Antibody Fv designs against an Oscillochloridaceae transcriptional regulator

An arginine stood out on the helical face of the target, a transcriptional regulator from Oscillochloridaceae. The starting Fv held it with a salt bridge and hydrogen bonds from the heavy-chain backbone. All structures and effects described here came from computation, and none from experiment.

Target sequence (possibly a single domain): MQKTRLKLVTIITEAILEDRMVRELKQLGVRGYTVTGEVRGEGTRGLPTVDFDGQSVRIETLVGHELADQIMAYVAENYFADYAVIVYSLDAEVLRSEKYL

Starting Fv: VH: EVQLVESGGALVQPGRSLRLSCAASGFTFSESAMHWVRQAPGKGLEWVSGITSKSRYRGYADSVKGRFTISRDNAKNSLYLQVNSLRAEDTALYYCVKARDGFDPDVDEDHNIIYWGQGTLVTVSS VL: DIVMTQFPLSLPVTPGEPASISCRSSQSLPQVFGYNLVDWYLQKPGQSPQLLIYLGSNRFSGVPDRFSGSGSGTDFTLKISRVEAEDVGVYYCMQSYVLLTFGQGTRLEIK

Computed backbone of the complex, before any changes:
């Protein structure tokens, strides 16, 4: 059984940013993603559990290592100064078909 | 082509309610954020309300909070604005507005612009 | 929460002369893929707003090349290199970085 190593990139952000973040990820080359609503939690500075008239969302995508680095850099460059956003990646193994990549 | 057609505007007395509708076509409605923007006679453009594609966020201008409710029905490709406790200052042409789909003008202009409907007129008069 | 402030609010111009309209945001607007999320509209008398410039500096199809948009951060500018009689109307800037907010409008008139 052949396993493919990818990165699971997770972004936790304010619900107001959901649609723009998804459009940005697609433009960076993300092909598939999932979004989970109603995420609650607390960071050391109250991020991103503080609602802006809404909820936090969790956006997850499985990508290659180069794209994972691009996503991490993009979010840091464009969001960290002004918004409550968490981004991180984990190593993942998937059973791939040709269509995953 | 993107089309946004508003309806439901009327002449009403203060304190009454209306439901504005916007029928959308020519794009994947369930993937787009949507807004209502209004313009009072002789005045500028004012953002009224916005809603994300899956309704996880709904926002309102301070002047309408508690009185207006935005909603959408993605199965019917329709955006709504329930306007309650109407006041004279709510008299305006109400536009349905579609957020852009992308940030790459070199590839496709149509995905990178924000679209507007023609507006539906709400007149609040005694 | 982002306030857009336009200047000037009234702009009388002699035909053939340049015009410049400024728009300032209450907070810095980061670029997205190198583009400012500021659009410019012209509303001619009795008409709906018409798109002139999108994503900071891109002219919409059919808009004459005498119109140009520029800026970054908090300061954005629409320039008309040579004003023509058909340019009369109210100009609005709009940010689309978080929700939508509009400047107050600049009324361009021929003097």
């Amino acid at each position: 059984m052949q396993k493919t190593r990818l990165k699971l990139v997770t972004i936790i952000t304010e619900a107001i940013l959901e649609d723009r973040m998804v459009r940005e990820l697609k433009q960076l080359g993300v092909r598939g993603y999932t979004v989970t609503g109603e995420v609650r939690g607390e960071g050391t500075r109250g991020l991103p559990t503080v609602d802006f008239d809404g909820q936090s969302v969790r956006i997850e995508t499985l990508v290659g290592h180069e794209l994972a680095d691009q996503i991490m850099a993009y979010v840091a460059e464009n969001y960290f100064a002004d918004y409550a956003v968490i981004v991180y990646s984990l190593d993942a193994e998937v059973l791939r078909s040709e269509k995953y990549l | 082509e993107v089309q946004l057609v508003e309806s439901g505007g009327a002449l009403v007395q203060p304190g009454r309610s209306l439901r504005l509708s916007c029928a959308a076509s020519g794009f994947t409605f369930s993937e787009s954020a949507m807004h209502w923007v209004r313009q009072a006679p002789g005045k500028g453009l004012e953002w009224v309300s916005g809603i994300t594609s899956k309704s996880r966020y709904r926002g309102y201008a301070d002047s309408v909070k508690g009185r207006f409710t935005i909603s959408r029905d993605n199965a019917k490709n329709s955006l709504y604005l329930q306007v309650n406790s109407l006041r004279a200052e709510d008299t305006a042409l109400y536009y349905c507005v579609k957020a852009r789909d992308g940030f790459d003008p070199d590839v496709d202009e149509d995905h990178n612009i924000i679209y507007w409907g023609q507006g539906t007129l709400v007149t609040v008069s005694s | 929460d982002i306030v857009m402030t336009q200047f000037p609010l009234s702009l009388p111009v002699t035909p053939g002369e340049p015009a410049s309209i400024s728009c300032r945001s209450s907070q810095s607007l980061p670029q997205v893929f190198g583009y400012n999320l500021v659009d410019w509209y012209l509303q001619k008398p009795g008409q709906s707003p018409q798109l002139l410039i999108y994503l900071g500096s891109n002219r919409f199809s059919g808009v004459p090349d005498r119109f140009s948009g520029s800026g970054s951060g908090t300061d954005f500018t629409l320039k008309i290199s040579r004003v023509e009689a058909e340019d009369v109307g109210v100009y609005y800037c709009m940010q689309s970085y978080v929700l939508l907010t509009f400047g107050q409008g600049t009324r361009l008139e021929i003097k």

Binder residues carry H: or L: for the heavy or light chain, numbered sequentially along each, and target residues have no prefix. Each mutant was made from and compared with the template, the best design up to that point.

Following H:Ser32Arg and L:Val98Ala, the complex showed severely impaired predicted binding. H:Ser32 in CDR-H1 had grazed Asp19 and Arg23, while L:Val98 in CDR-L3 had packed against Ile16 and Tyr83. No reliable pose emerged. Positive charge near Arg23 or lost hydrophobic packing could have been responsible.

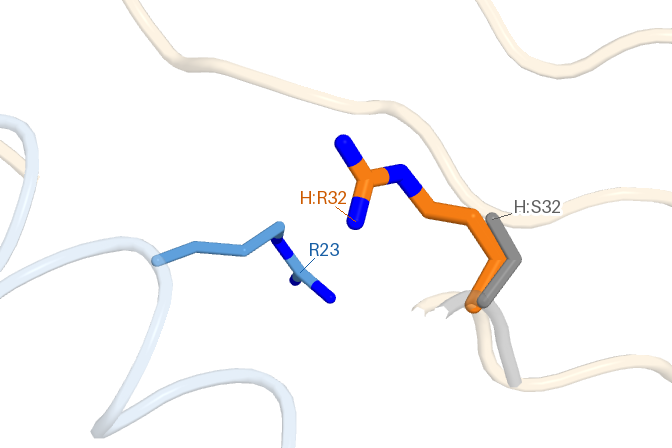
H:Ser32Arg beside Arg23, with the old side chain gray, the new one orange and the target's residues blue. Throughout, dashed lines are the polar contacts of just the one model drawn; a bond that most other predictions lack is treated as absent in the text.

L:Pro30Ser and L:Val32Ala were modeled together in CDR-L1 and appeared to impair binding. L:Pro30 had brushed Asn78 and Asp82, but serine reached only Asn78. L:Ala32 traded valine's packing on Glu24 for packing on Tyr74 and a backbone hydrogen bond to Asn78. L:Phe33 also lost Glu24, suggesting that the loop had shifted.

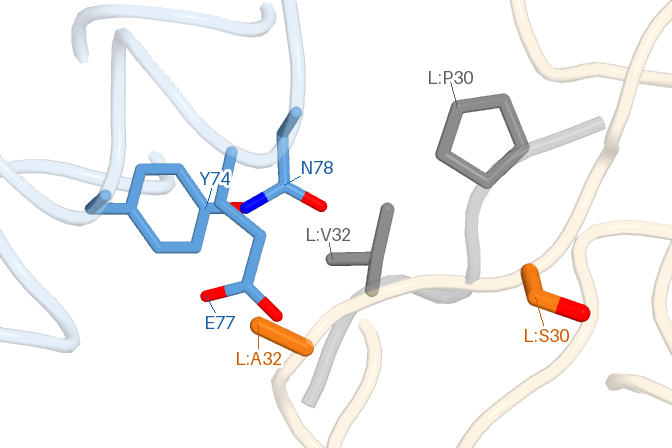
L:Val32Ala and L:Pro30Ser near Tyr74, Glu77 and Asn78, with the old binder laid onto the new pose.

Predicted binding after L:Phe33Pro was far worse than the template's. This CDR-L1 ring had rested against the helical residues Glu24, Gln27, Leu28 and Tyr74. The mutant could not be placed with confidence, probably because proline covers little of that patch and constrains the backbone.

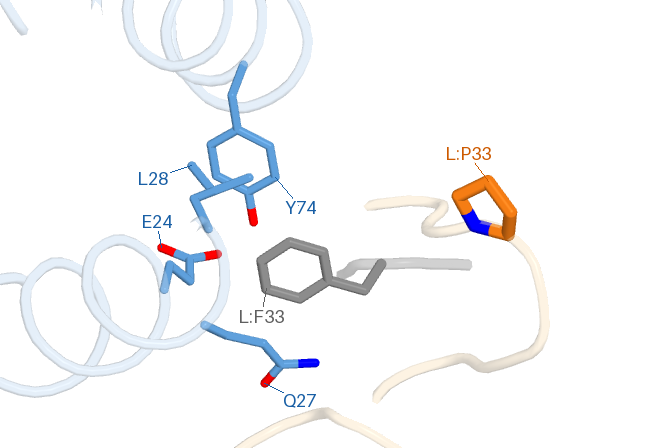
L:Phe33Pro laid onto the earlier pose, with Glu24, Gln27, Leu28 and Tyr74.

The H:Ala33Leu, L:Val32Ala mutant's engagement with the target likely intensified in the model, and it became the template. In CDR-H1, leucine packed against Asp19, which alanine had hardly reached, while L:Ala32 only skimmed Glu24 and Tyr74. L:Tyr97 gained a hydrogen bond to Asp82, and H:Asp101 lost its backbone bond to Arg23. Leucine plausibly filled spare room, though neither swap was tested alone.

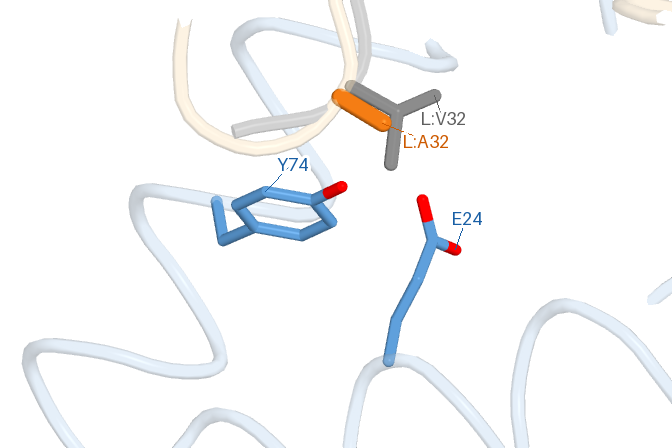
L:Val32Ala with Glu24 and Tyr74.

By the calculations, H:Ser53Asn appeared to compromise binding badly. This CDR-H2 serine had hydrogen-bonded to Asp19 through both backbone and hydroxyl, and the mutant gave no dependable pose. Asparagine can also donate hydrogen bonds, but was perhaps too long for this close pairing.

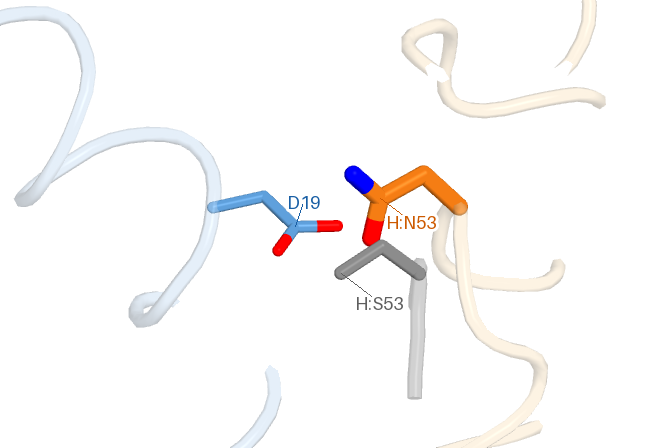
H:Ser53Asn beside Asp19.

H:Phe103Tyr was predicted to be probably indistinguishable from the template, which was kept. Both rings at this CDR-H3 position packed against Glu24 and retained a backbone hydrogen bond to Gln27. The added hydroxyl found no evident partner.

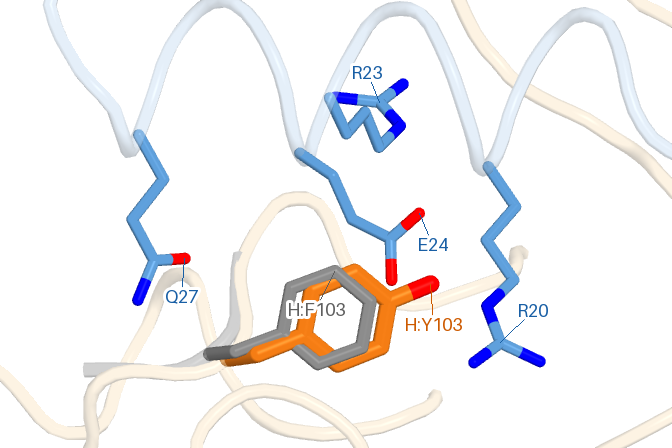
H:Phe103Tyr among Arg20, Arg23, Glu24 and Gln27.

Following H:Phe103Leu, the modeled complex showed impaired binding. Leucine still packed against Glu24, but the bond to Gln27 disappeared. Arg23 gained a backbone bond from H:Arg100, yet lost the one from H:Glu31, along with its packing and salt bridge with H:Asp101. An aromatic ring may have helped hold CDR-H3 in position.

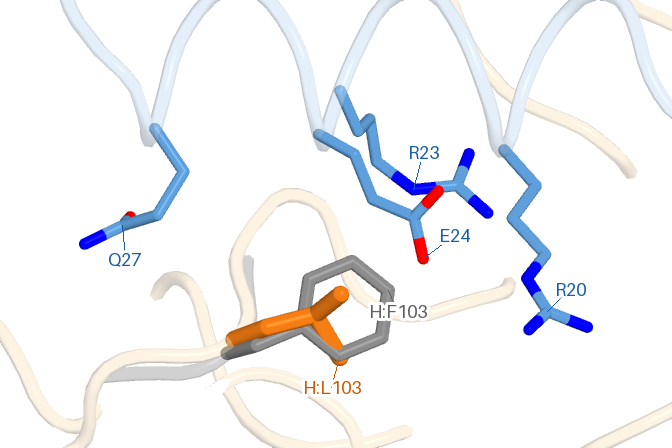
H:Phe103Leu among Arg20, Arg23, Glu24 and Gln27.

Modeled as a pair, H:Leu33Arg and H:Arg56Ser appeared to weaken binding greatly. H:Arg33 kept the packing on Asp19 and added a hydrogen bond to the Ile16 backbone, and H:Tyr57 picked up Gly54. In CDR-H2, H:Arg56 had packed on Glu18 and Gly37 and formed a salt bridge with Glu18, whereas serine offered only a hydrogen bond to Glu18. Losing that reach and charge was a plausible cause, although the swaps were not separated.

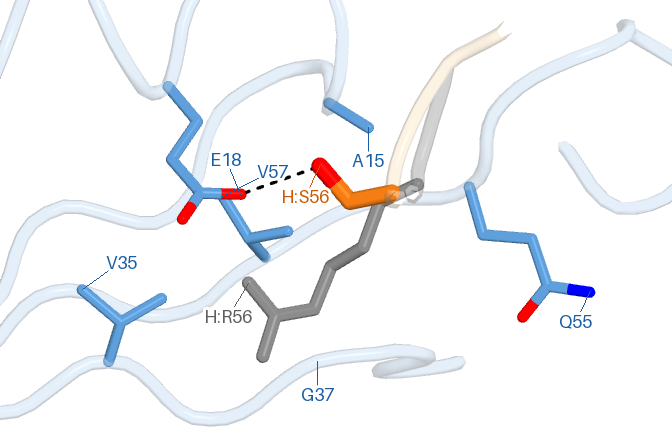
H:Arg56Ser with Ala15, Glu18, Val35, Gly37, Gln55 and Val57.

Computed binding after H:Thr52Ser was on par with the template's, and the swap was not kept. The CDR-H2 threonine had packed against Ile16, while serine merely brushed Ala15 and Asp19. The methyl group seemed dispensable, perhaps because other residues also covered Ile16.

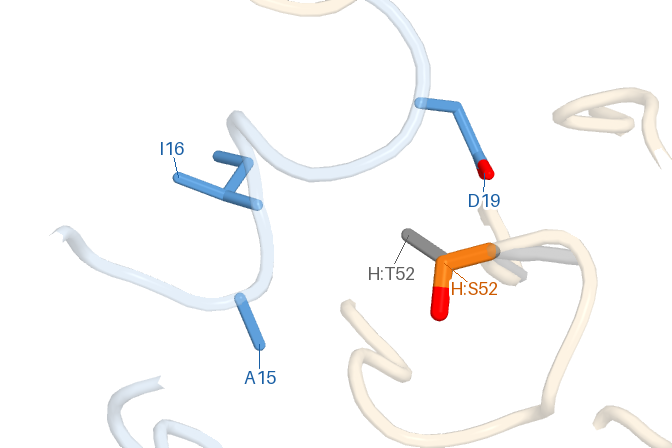
H:Thr52Ser with Ala15, Ile16 and Asp19.

The H:Ser32Lys, H:Lys54Gly mutant's predicted engagement likely faded. H:Lys32 grazed Asp19 but no longer Arg23, and H:Gly54 in CDR-H2 gave up a faint contact with Glu18. H:Leu33 gained a backbone bond to Asp19, but Arg23 lost its contacts with H:Glu31 and H:Asp101. As with arginine at H:32, nearby positive charge may have disturbed Arg23, though both came with a second swap.

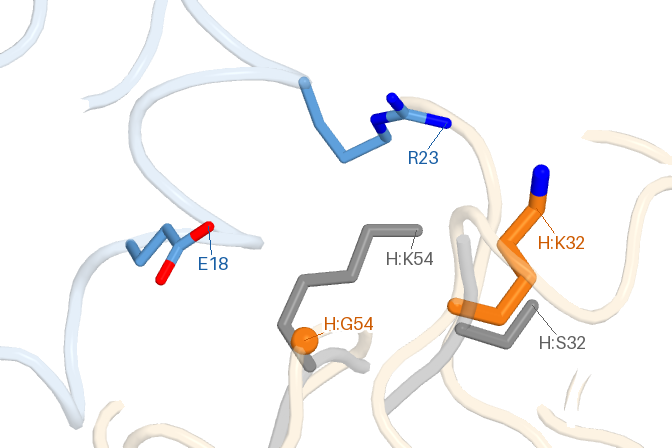
H:Ser32Lys and H:Lys54Gly with Glu18 and Arg23.

In the calculations, H:Tyr57Val with L:Phe33Gln appeared to compromise binding severely. No trustworthy pose was found. H:Tyr57 in CDR-H2 had covered Ala15 and Ile16, and L:Phe33 the patch around Leu28 and Tyr74. A short valine and a polar glutamine presumably covered these surfaces poorly, but their shares of the loss were unknown.

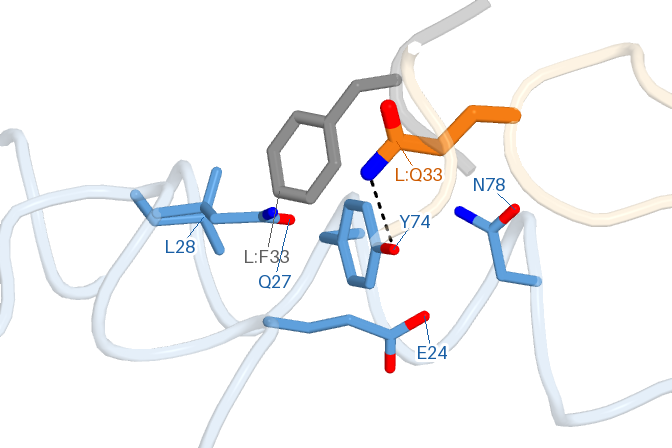
L:Phe33Gln with Glu24, Gln27, Leu28, Tyr74 and Asn78.

L:Pro30Gly came out as probably tighter than the template in the model, and replaced it. Proline had brushed Asn78 and Asp82, and glycine brushed only Asp82. The gains lay elsewhere: L:Phe33 made a backbone hydrogen bond to Tyr74, and L:Tyr97 packed against Asp82. Glycine may have let CDR-L1 settle in a way that proline, and the serine tried earlier in a different background, did not.

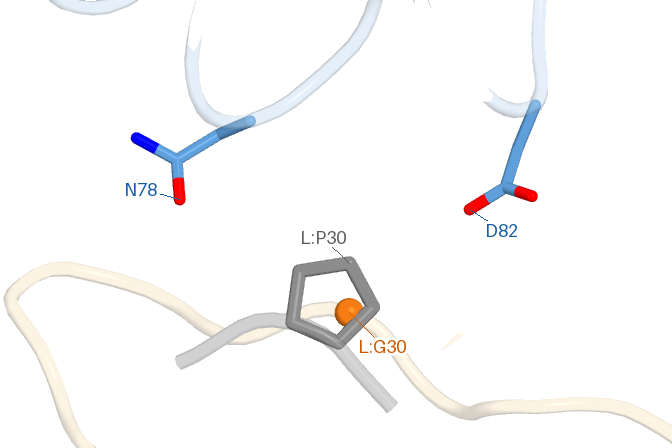
L:Pro30Gly near Asn78 and Asp82.

Following H:Ser55Gly, the complex showed much poorer predicted binding. This CDR-H2 serine had no consistent target contact. Glycine made a backbone hydrogen bond to Thr49 and H:Lys65 formed a salt bridge with Asp53, while H:Arg56 lost its packing on Glu18. These contacts hardly explained so large a drop, though the loop may have loosened.

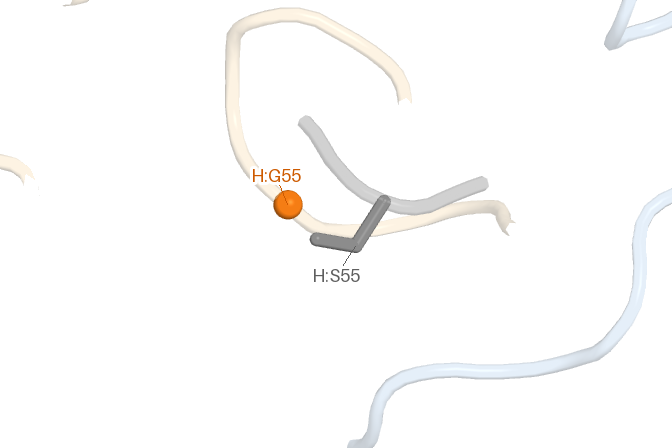
H:Ser55Gly, with no target residue close enough to be drawn.

H:Arg56Glu, when modeled, appeared to impair binding heavily. The salt bridge and the packing on Glu18 and Gly37 gave way to an acid close to the acidic Glu18. H:Phe103 gained packing on Arg23, and L:Tyr97 lost it on Asp82. Together with the serine mutant, this suggested a need for a long, positive side chain, with repulsion an added cost here.

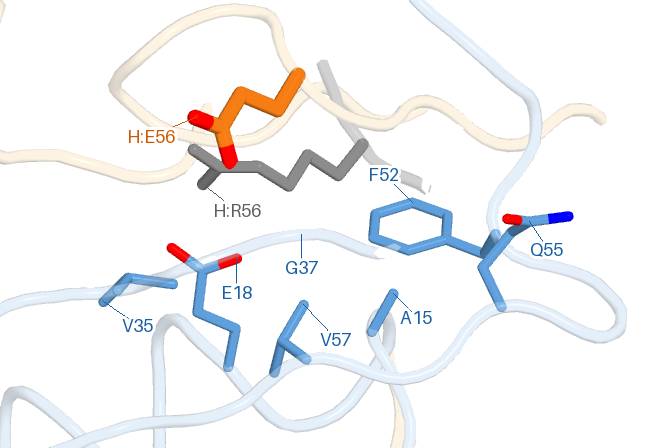
H:Arg56Glu with Ala15, Glu18, Val35, Gly37, Phe52, Gln55 and Val57.

Expected binding after L:Phe33Leu and L:Ser96Pro was far below the template's. No convincing pose remained to replace the packing of L:Phe33, its backbone bond to Tyr74, or the light touch of L:Ser96 on Arg20. Leucine may have been a poor substitute for the ring, or proline may have distorted CDR-L3 beside L:Tyr97.

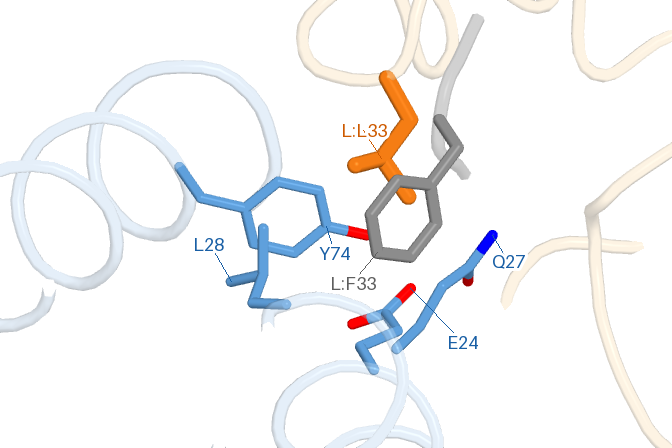
L:Phe33Leu with Glu24, Gln27, Leu28 and Tyr74.

The H:Tyr57Ser, L:Leu99Glu mutant's modeled engagement likely faded sharply. H:Ser57 still met Ala15 and Ile16 and bonded to the Asp53 backbone. In CDR-L3, L:Glu99 abandoned leucine's packing on Ile16 and only grazed Thr49, Val50 and Phe52. New heavy-chain contacts with Phe52 and Asp53 came with H:Asp62 lying near the like-charged Asp51. L:Phe33 lost its bond to Tyr74, and L:Tyr97 its packing on Arg20. Thinner hydrophobic cover over Ile16 probably contributed.

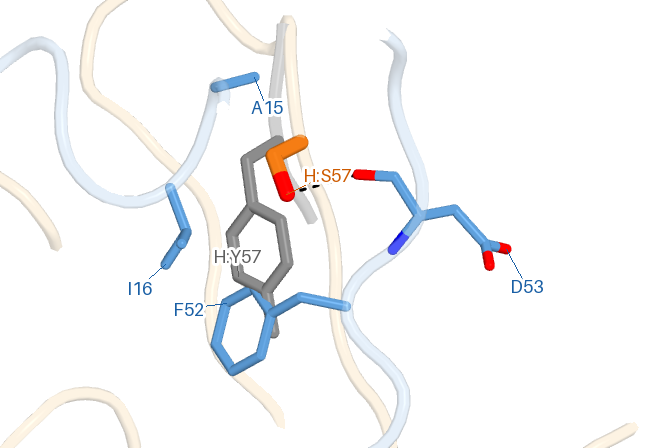
H:Tyr57Ser with Ala15, Ile16, Phe52 and Asp53.

The best design overall carried H:Ala33Leu, L:Pro30Gly and L:Val32Ala. It had a confidently modeled interface and was predicted to bind better than the starting Fv.

Final Fv: VH: EVQLVESGGALVQPGRSLRLSCAASGFTFSESLMHWVRQAPGKGLEWVSGITSKSRYRGYADSVKGRFTISRDNAKNSLYLQVNSLRAEDTALYYCVKARDGFDPDVDEDHNIIYWGQGTLVTVSS VL: DIVMTQFPLSLPVTPGEPASISCRSSQSLGQAFGYNLVDWYLQKPGQSPQLLIYLGSNRFSGVPDRFSGSGSGTDFTLKISRVEAEDVGVYYCMQSYVLLTFGQGTRLEIK

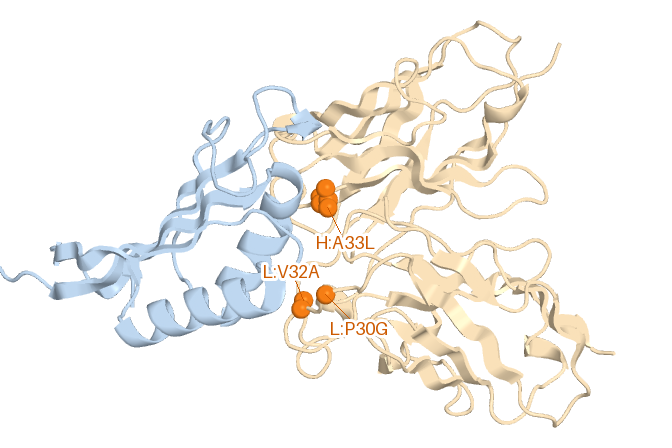
The final complex, with the target pale blue, the binder pale orange and side chains that differ from the start as orange spheres.

The predictions favored matching the target's charges and small-scale polar geometry: a long basic residue at H:56 for Glu18, a small hydroxyl at H:53 for Asp19, and acids at H:101 and H:31 for Arg23 and Lys26. They favored aromatic rings at L:33, against Leu28 and Tyr74, and at H:103, where phenylalanine and tyrosine served equally. L:Tyr97, never swapped, linked Arg20, Asp82 and Tyr83. Glycine was preferred to proline at L:30, and H:52 accepted threonine or serine. Paired swaps pointed less firmly to leucine at H:33, and to keeping H:Tyr57, L:Val98 and L:Leu99 over the hydrophobic surface of Ala15, Ile16 and Tyr83.

The predictions argued against an acid at H:56, asparagine at H:53, glycine at H:55 and loss of the ring at L:33 or H:103. More tentatively, they disfavored basic residues at H:32 and charge at L:99. New contacts with the stretch from Thr49 to Gly54 appeared only in mutants predicted to bind far worse.